# Designing a minibinder against a Bifidobacterium ssDNA-binding protein

The site on this single-stranded DNA-binding protein from Bifidobacterium mixes hydrophobic side chains on β-strands with exposed backbone and polar or charged groups. A helical binder must cover the greasy surface closely without burying polar atoms that have no partner. All structures and changes in binding described here come from computation, not experiment.

Target sequence: MTQQGTVIITGFVGSEPSSFGREGGAMACSFRLGCTGRFFDARQGEWKDRPTVWVTVKAFRGLAANILMSVHKGDPVMVVGSLGMEEWTKDGAKRNSLVVQATDVGHDLTRGTSVFTKTPTGSPADDPRVQDGGDRHARGGEPDPVDAGIDDGYSVGGM

Starting minibinder: QIETEEELEAYLFNPEAFAKFTKEERQQVEFLYYLYKQNGDKELFQVALRLLQFFKEAAKERQQ

Structure prediction before any mutation:
């Protein structure tokens, strides 16, 4: 069983969100997130930026559709979800990526403003309060080459 | 083998023990450990250990 831990991460969107998955499958999207943060360096008496770490964010169903319409490269966002490690083999070499399967994504309002448009009511796939959601077609964790195609794993973020 | 928090911290903050990894590899393991320390989610600790093991195997292959 793949281990995953709960995270709340802020950062900047490093690649335009794009859809992935099989034809006829549930809506899914992914993007690269450059995770940011600060820490207090007591030796120098000042706050310093933590080095950027890159992760892949995946989202599904209604969240994916809203991300594809709302989130763009360069946007500051906060992501809540489950972080794990994906592994695969390409050309005989092992590769890995840190992946967050998102449950929530929002613009980081400490860095700007946004305009909100409510998801239309009456679309079963887009309203989790509707009994007939399309969630049973969702394919979480599907190993789509699109995520692996961001430069063969070990790459430094943003490439 | 690294199994406890104390062992992982000793490894991460010992430059000689960690020197065989790339800068990116070190930063990723440190990031996961930092996230773990922020919320106490032991599953994040296990992800950090798994990632570290993956990088140990990659470093071994680079030496061959």
């Amino acid at each position: 069983m793949t281990q995953q831990g709960t995270v709340i991460i802020t950062g900047f969107v490093g690649s335009e969100p794009s859809s992935f998955g099989r034809e006829g499958g549930a809506m899914a999207c992914s993007f690269r997130l450059g995770c940011t943060g600060r820490f207090f360096d007591a030796r120098q008496g000042e706050w310093k930026d933590r080095p950027t770490v890159w992760v892949t964010v995946k989202a599904f169903r209604g969240l994916a559709a809203n991300i594809l319409m709302s989130v763009h490269k360069g946007d500051p966002v906060m992501v809540v979800g489950s972080l794990g490690m994906e592994e695969w083999t390409k050309d005989g070499a092992k590769r890995n990526s840190l992946v967050v399967q998102a449950t929530d994504v929002g613009h980081d309002l400490t860095r700007g403003t946004s305009v909100f448009t409510k998801t239309p009511t009456g679309s079963p796939a887009d309203d989790p309060r509707v009994q007939d959601g399309g969630d049973r077609h969702a394919r979480g964790g599907e190993p789509d080459p699109v995520d692996a195609g961001i430069d063969d794993g070990y790459s430094v973020g943003g490439m | 083998q690294i199994e406890t928090e104390e062992e992982l911290e000793a490894y991460l903050f010992n430059p000689e023990a960690f020197a065989k990894f790339t800068k990116e590899e070190r930063q990723q393991v440190e990031f996961l450990y930092y996230l773990y320390k922020q919320n106490g989610d032991k599953e994040l600790f296990q992800v950090a250990l798994r990632l570290l093991q993956f990088f140990k195997e990659a470093a071994k292959e680079r030496q061959q």

The binder, 64 residues long, meets the target mainly through helices 3 and 4. Every change is made to the binder and compared with the current lead, which at first is the starting design.

## Trial 1: K23E

What does reversing a charge in helix 3 do?

Prediction: The complex is about as stable as before. Neither lysine nor glutamate keeps contact with the target, which probably explains the indifference, although binder L35 picks up target I9. The change is not kept.

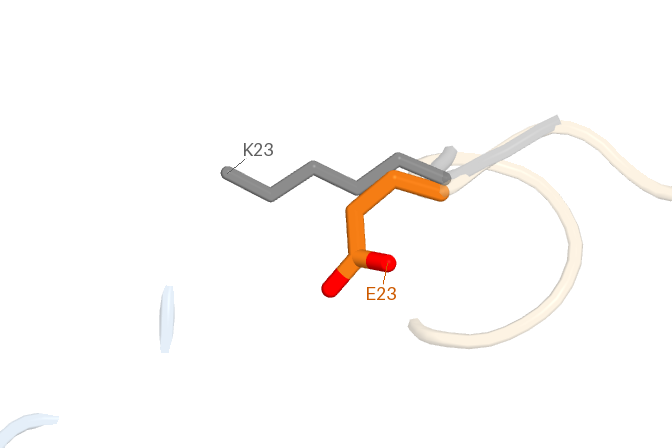
K23E, with no target residue near enough to draw; close-ups show the old side chain in gray, the new in orange and target residues in blue. Here and below, any dashes link polar atoms that lie close in one sampled model; the discussion ignores those that don't recur across predictions.

## Trial 2: Q46M

How does methionine compare with glutamine in helix 4?

Prediction: Stability hardly moves. Glutamine rests against target Q3, whereas methionine only grazes it, suggesting that this contact matters little. Binder L35 again reaches target I9, and the starting design remains the lead.

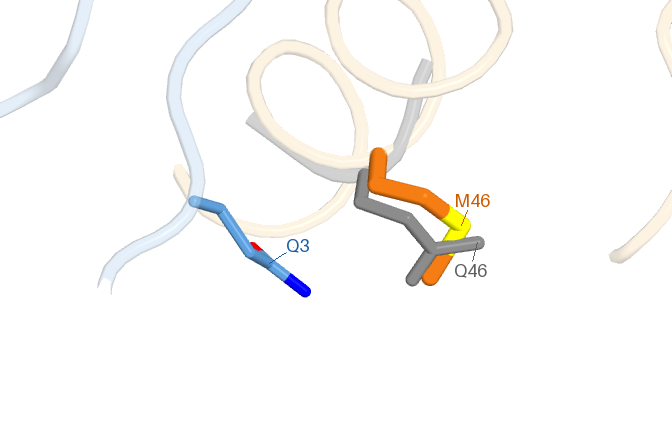
Q46M beside target Q3.

## Trial 3: E43D, L51Q, F54M, F55T

What follows from these four changes in helix 4?

Prediction: They greatly destabilize the complex. Q51 gives up leucine's packing on target L98, while M54 loses the phenylalanine's contacts with target M85, K94 and R95. T55 makes no lasting contact, and binder R50 loses its hydrogen bond to the target M85 backbone. New hydrogen bonds, from D43 to target Q3 and Q51 to target N96, apparently cannot repay the lost packing.

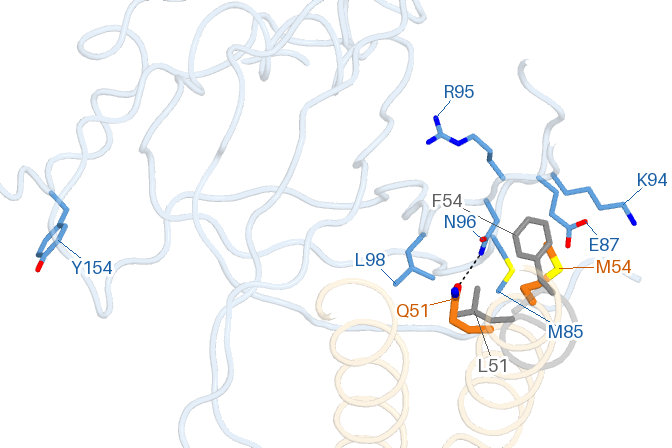
F54M and L51Q among target M85, E87, K94, R95, N96 and L98.

## Trial 4: F18M, E30F, V47L, L51V

What happens when two changes in helix 4 join one each in helices 2 and 3?

Prediction: This set is predicted to stabilize the complex and becomes the current lead. The longer L47 keeps target G84 and trades Q3 for hydrophobic L83. The shorter V51 keeps target M85 but leaves L98, which binder F31 now reaches. Binder Q28 gains a hydrogen bond to target N96, and binder F55 packs on that same residue.

Positions 18 and 30 have no steady target contact before or after. Redistributed bulk may improve the fit, but no single change can take the credit.

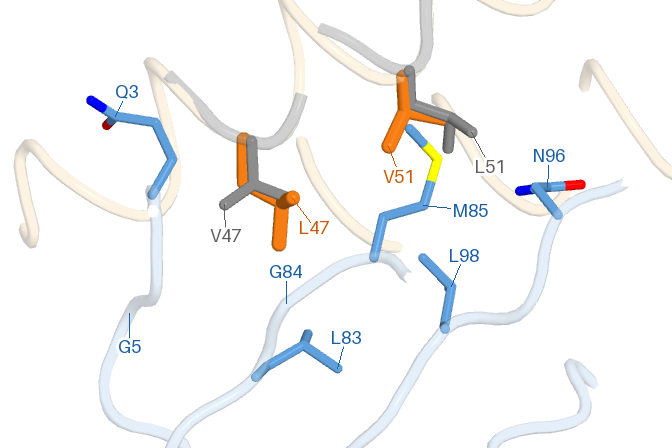
V47L and L51V near target Q3, L83, G84, M85 and L98.

## Trial 5: E61D

What comes of shortening an acidic side chain late in helix 4?

Prediction: Little changes in stability. Glutamate lies against target K94, which aspartate scarcely reaches, and binder Y34 loses contact with target F39. Both contacts appear dispensable, and the lead keeps E61.

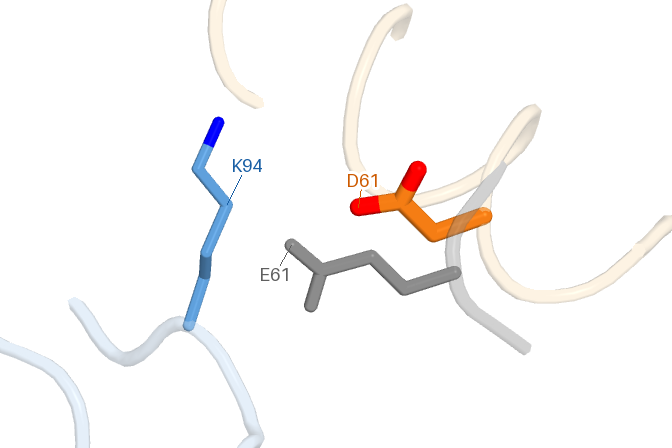
E61D beside target K94.

## Trial 6: L32V

How does the complex respond to a smaller hydrophobic residue in helix 3?

Prediction: Valine stabilizes it, and this design becomes the current lead. Leucine touches target L83 and L98, while valine retains only L98. However, binder L44 now packs on target L83 and binder F31 reaches target V55. Removing a little bulk may let these neighbors settle closer to the strands.

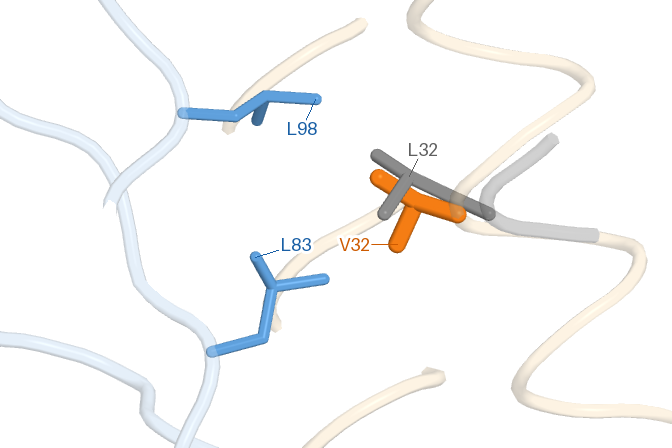
L32V with target L83 and L98.

## Trial 7: E43Y

What does an aromatic ring do early in helix 4?

Prediction: The effect on stability is negligible. Tyrosine keeps glutamate's contact with target Q4 and adds G5. Meanwhile, binder D41 loses its hydrogen bond to the target T6 backbone and binder Q46 leaves target Q3. Gains and losses may cancel, and the lead stands.

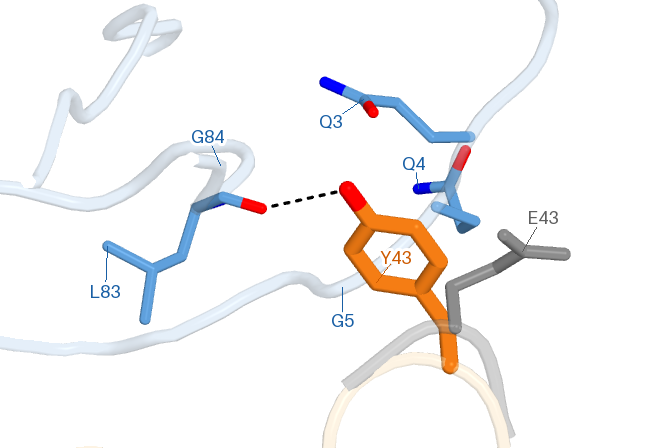
E43Y near target Q3, Q4 and G5.

## Trial 8: F31N, V32I, L35V, E61R

How do three changes in helix 3 and a charge reversal in helix 4 fare?

Prediction: The complex is strongly destabilized, and no reliable pose emerges. In the lead, F31 covers target C35, V53, V55 and L98, V32 touches target L98, and L35 meets target I9. Small, polar asparagine is probably a poor substitute for that ring, and R61 could repel target K94. Without a trustworthy structure, these explanations remain tentative.

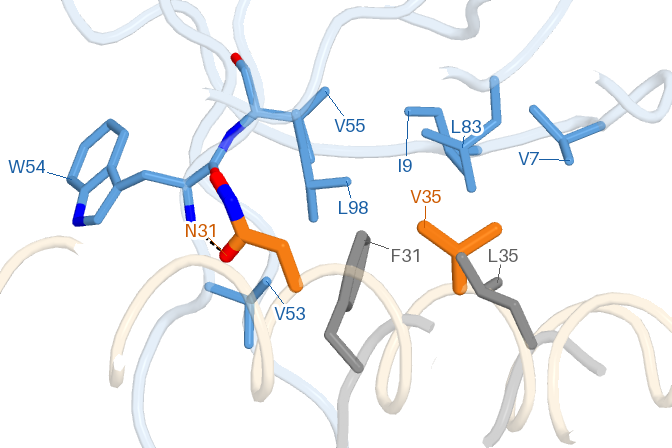
F31N and L35V with target V7, I9, V53, V55 and L98.

## Trial 9: K42E

What is the effect of reversing a charge near the start of helix 4?

Prediction: Stability is essentially unchanged. Neither side chain engages the target, so the charge probably faces solvent. The lead keeps K42.

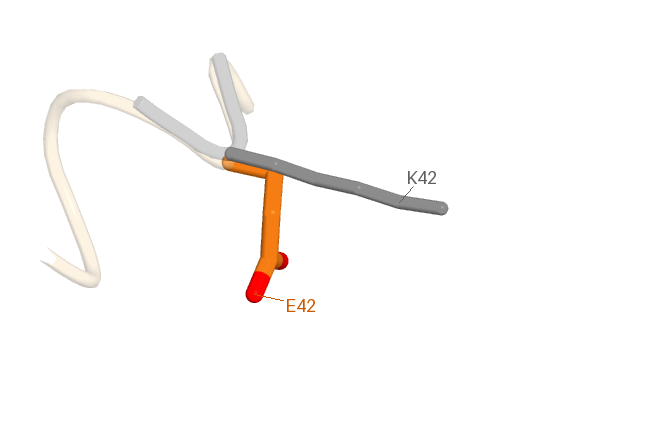
K42E, with no target residue within drawing distance.

## Trial 10: Q28V

What happens when valine replaces glutamine in helix 3?

Prediction: The change destabilizes the complex. Valine still packs on target L98 but cannot reproduce glutamine's hydrogen bond to target N96, and binder F55 also leaves N96. New contacts from binder V28, F54, F55 and A58 to the target's tail, Y154 to V156, do not compensate. An amide seems to suit this boundary between greasy and polar surface.

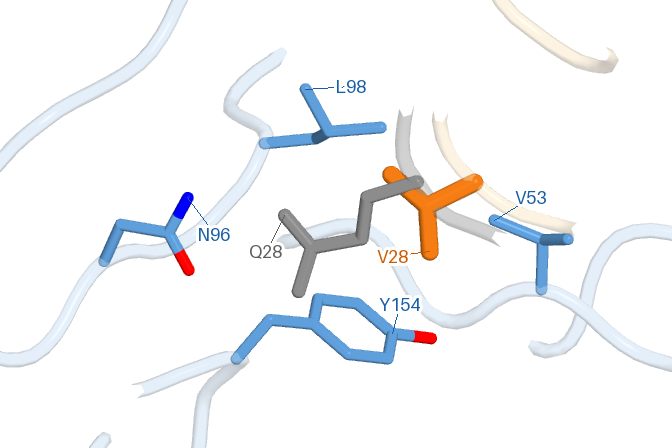
Q28V with target N96, L98 and Y154.

## Trial 11: F54Y

What does adding a hydroxyl to this helix 4 ring do?

Prediction: Tyrosine is predicted to destabilize the complex. It retains packing on target M85, E87 and N96 and forms a hydrogen bond to the R95 backbone, but loses phenylalanine's packing on K94 and R95. Accommodating the hydroxyl may shift the ring or cost more in desolvation than the bond returns.

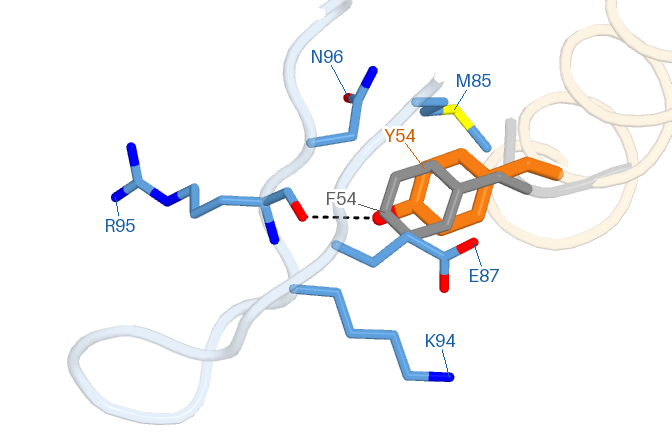
F54Y among target M85, E87, K94, R95 and N96.

## Trial 12: F31Y, N39H, E43T, L44M

What results from these changes across helices 3 and 4?

Prediction: Together they sharply destabilize the complex. Y31 keeps target C35 and V53 but loses V55 and L98. H39 packs on target V7 and I8 instead of bonding to the T6 backbone, and binder D41 loses its T6 bond too. T43 adds target G5, while M44 preserves leucine's contacts. A hydroxyl in the hydrophobic patch is a plausible liability, though it is not tested alone.

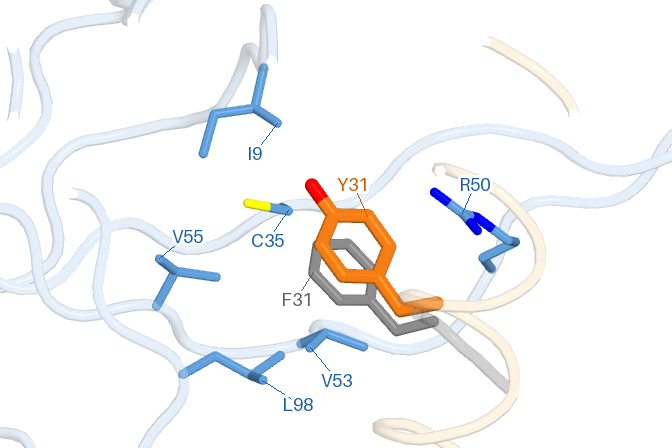
F31Y with target C35, V53, V55 and L98.

## Trial 13: N39L, Q46S, F54E, F55Q

What if both phenylalanines in helix 4 become polar, alongside changes at 39 and 46?

Prediction: A large destabilization follows. E54 forms a salt bridge with target K94, but covers less surface than the ring and approaches the like charge of target E87. S46 and Q55 lose touch with the target, and L39 trades its bond to target T6 for packing on V7. Binder Q28 and D41 also lose their hydrogen bonds. The salt bridge seems a poor exchange for all this.

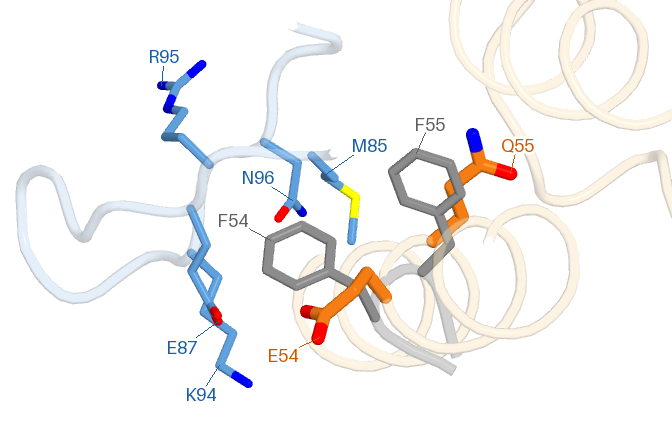
F54E and F55Q near target M85, E87, K94 and N96.

## Trial 14: E57S

How does serine compare with glutamate at this helix 4 position?

Prediction: The two give similar stability. The salt bridge to target K94 becomes a hydrogen bond, while binder E61 forms a salt bridge with that lysine, possibly compensating. The lead retains E57.

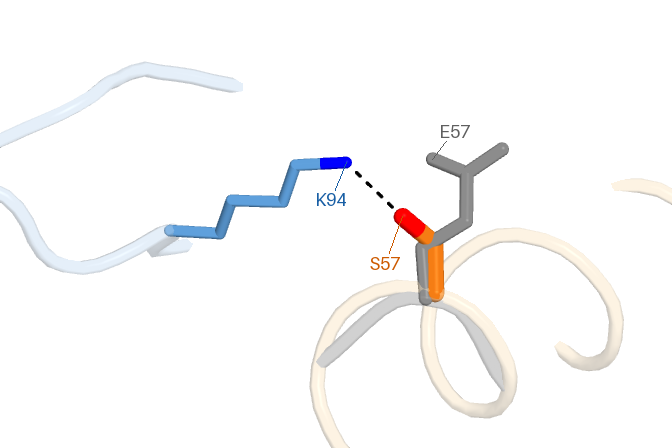
E57S beside target K94.

## Trial 15: D41R

What does a charge reversal do in the loop between helices 3 and 4?

Prediction: It neither stabilizes nor destabilizes the complex appreciably. Arginine only brushes target T6, losing aspartate's hydrogen bond to its backbone, and binder Q46 leaves target Q3. That bond appears expendable on its own, though the lead keeps D41.

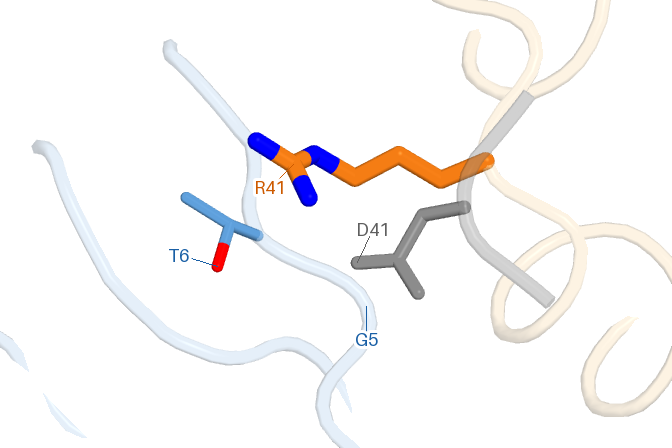
D41R near target G5 and T6.

## Trial 16: V32T, L35V, L44I, F55Y

What comes of three β-branched replacements and a tyrosine?

Prediction: The combination destabilizes the complex. T32 still touches target L98, but V35 loses target I9, and I44 keeps target G5 while losing V7 and L83. Y55 hydrogen-bonds to target N96 as binder Q28 stops doing so. Binder N39 and D41 release target T6, with D41 shifting to the G5 backbone. Thinner hydrophobic packing is a likely contributor.

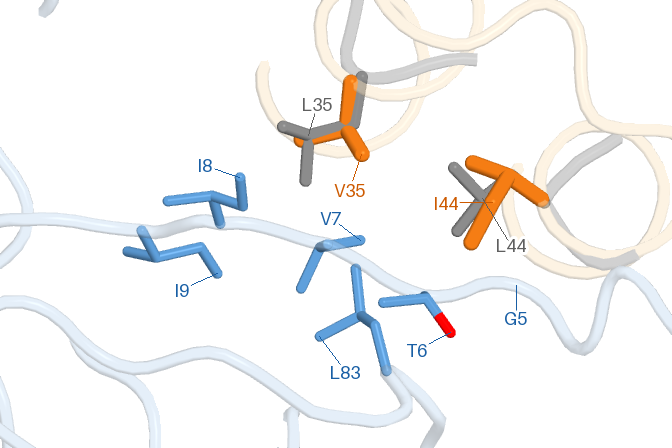
L44I and L35V with target G5, V7, I9 and L83.

## Trial 17: N39A

What happens when this helix 3 asparagine is trimmed to alanine?

Prediction: Stability stays roughly level. The hydrogen bond to the target T6 backbone disappears with no replacement, so losing it alone is unlikely to explain the setbacks in trials 12, 13 and 16. The lead is unchanged.

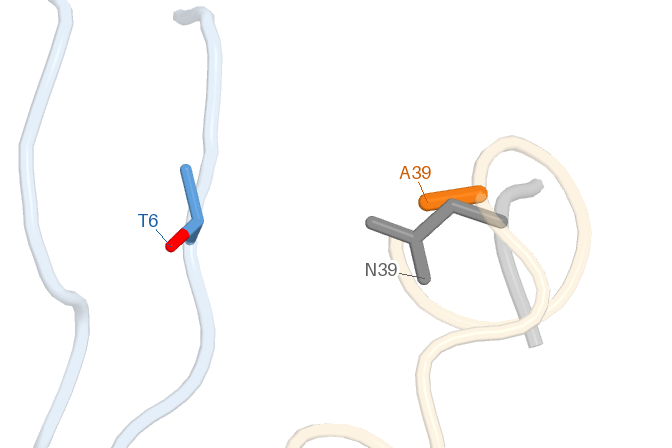
N39A beside target T6.

## Trial 18: Q28L, E43H, L47H, R50W

How does a leucine in helix 3 combine with three rings in helix 4?

Prediction: The set severely destabilizes the complex, leaving its pose uncertain. In the lead, Q28 bonds to target N96, E43 touches target Q4, and L47 packs on target Q3, L83 and G84. R50 packs on target M85, bonds to its backbone and pairs with target E87. Tryptophan cannot supply that charge, and histidine may fit poorly at 47, but individual effects cannot be separated.

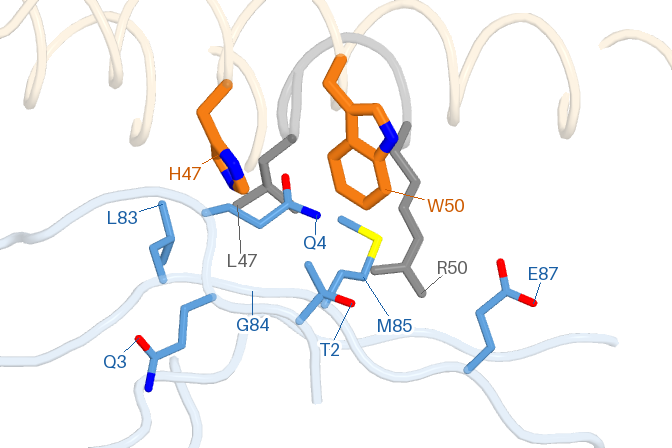
L47H and R50W near target Q3, L83, G84, M85 and E87.

## Trial 19: N39Q, L47K, V51T, F55I

What follows when 47 and 51 become polar, along with changes at 39 and 55?

Prediction: The complex is heavily destabilized, with no dependable pose. K47 would bring a charge to target L83, and T51 a hydroxyl to target M85, both probably unfavorable. The other changes alter the lead's contacts with target T6 and N96, with unknown effect.

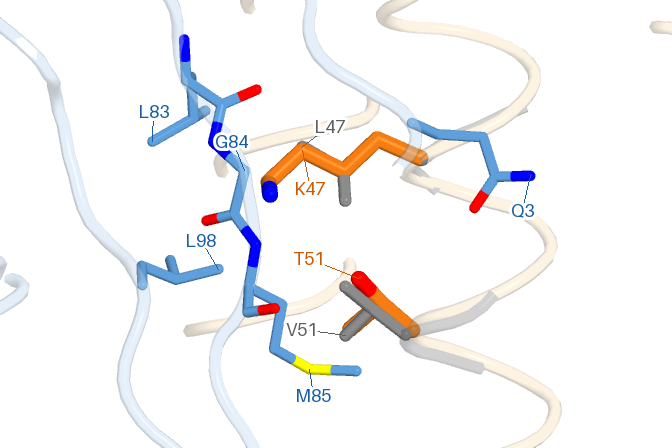
L47K and V51T, laid onto the earlier design's pose, with target L83, G84 and M85.

## The final design

The best design is the lead from trial 6, carrying F18M, E30F, L32V, V47L and L51V. It is predicted to form a more stable complex than the starting design, with a confidently modelled interface.

Final sequence: QIETEEELEAYLFNPEAMAKFTKEERQQVFFVYYLYKQNGDKELFQLALRVLQFFKEAAKERQQ

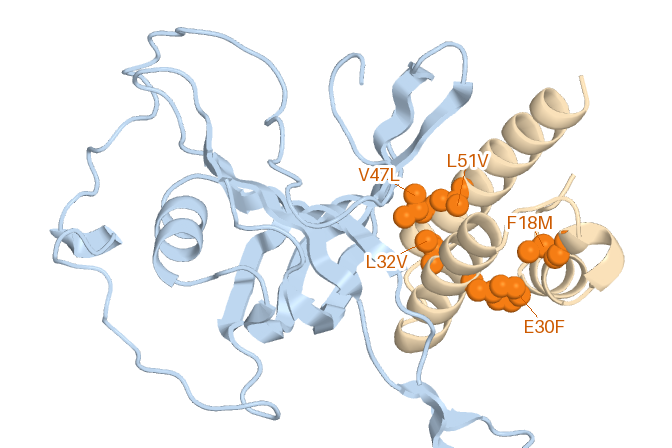
The final complex, with the target in pale blue, the binder in pale orange and side chains that differ from the start as orange spheres.

## What this target wants from a binder

The predictions favor a closely fitted hydrophobic center. Binder F31 covers target C35, V53, V55 and L98, with leucines at binder positions 35, 44 and 47 reaching target I9, V7 and L83. Valine is favored over leucine at binder 32, and valine at 51 belongs to a favorable set. Apart from position 32, this evidence comes from grouped changes.

Single changes support phenylalanine at binder 54, lying across target M85, E87 and K94 to N96, and glutamine at binder 28, bonding to target N96. Binder F55 on target N96 and binder R50 on target M85 and E87 also look worth preserving, though neither is tested alone. Binder positions 23, 39, 41, 42, 43, 46, 57 and 61 each tolerate the single change tried.

The predictions argue against placing polar or charged groups on the hydrophobic strands, shrinking or hydroxylating the rings at binder 31 and 54, and giving up close packing for an extra hydrogen bond or salt bridge.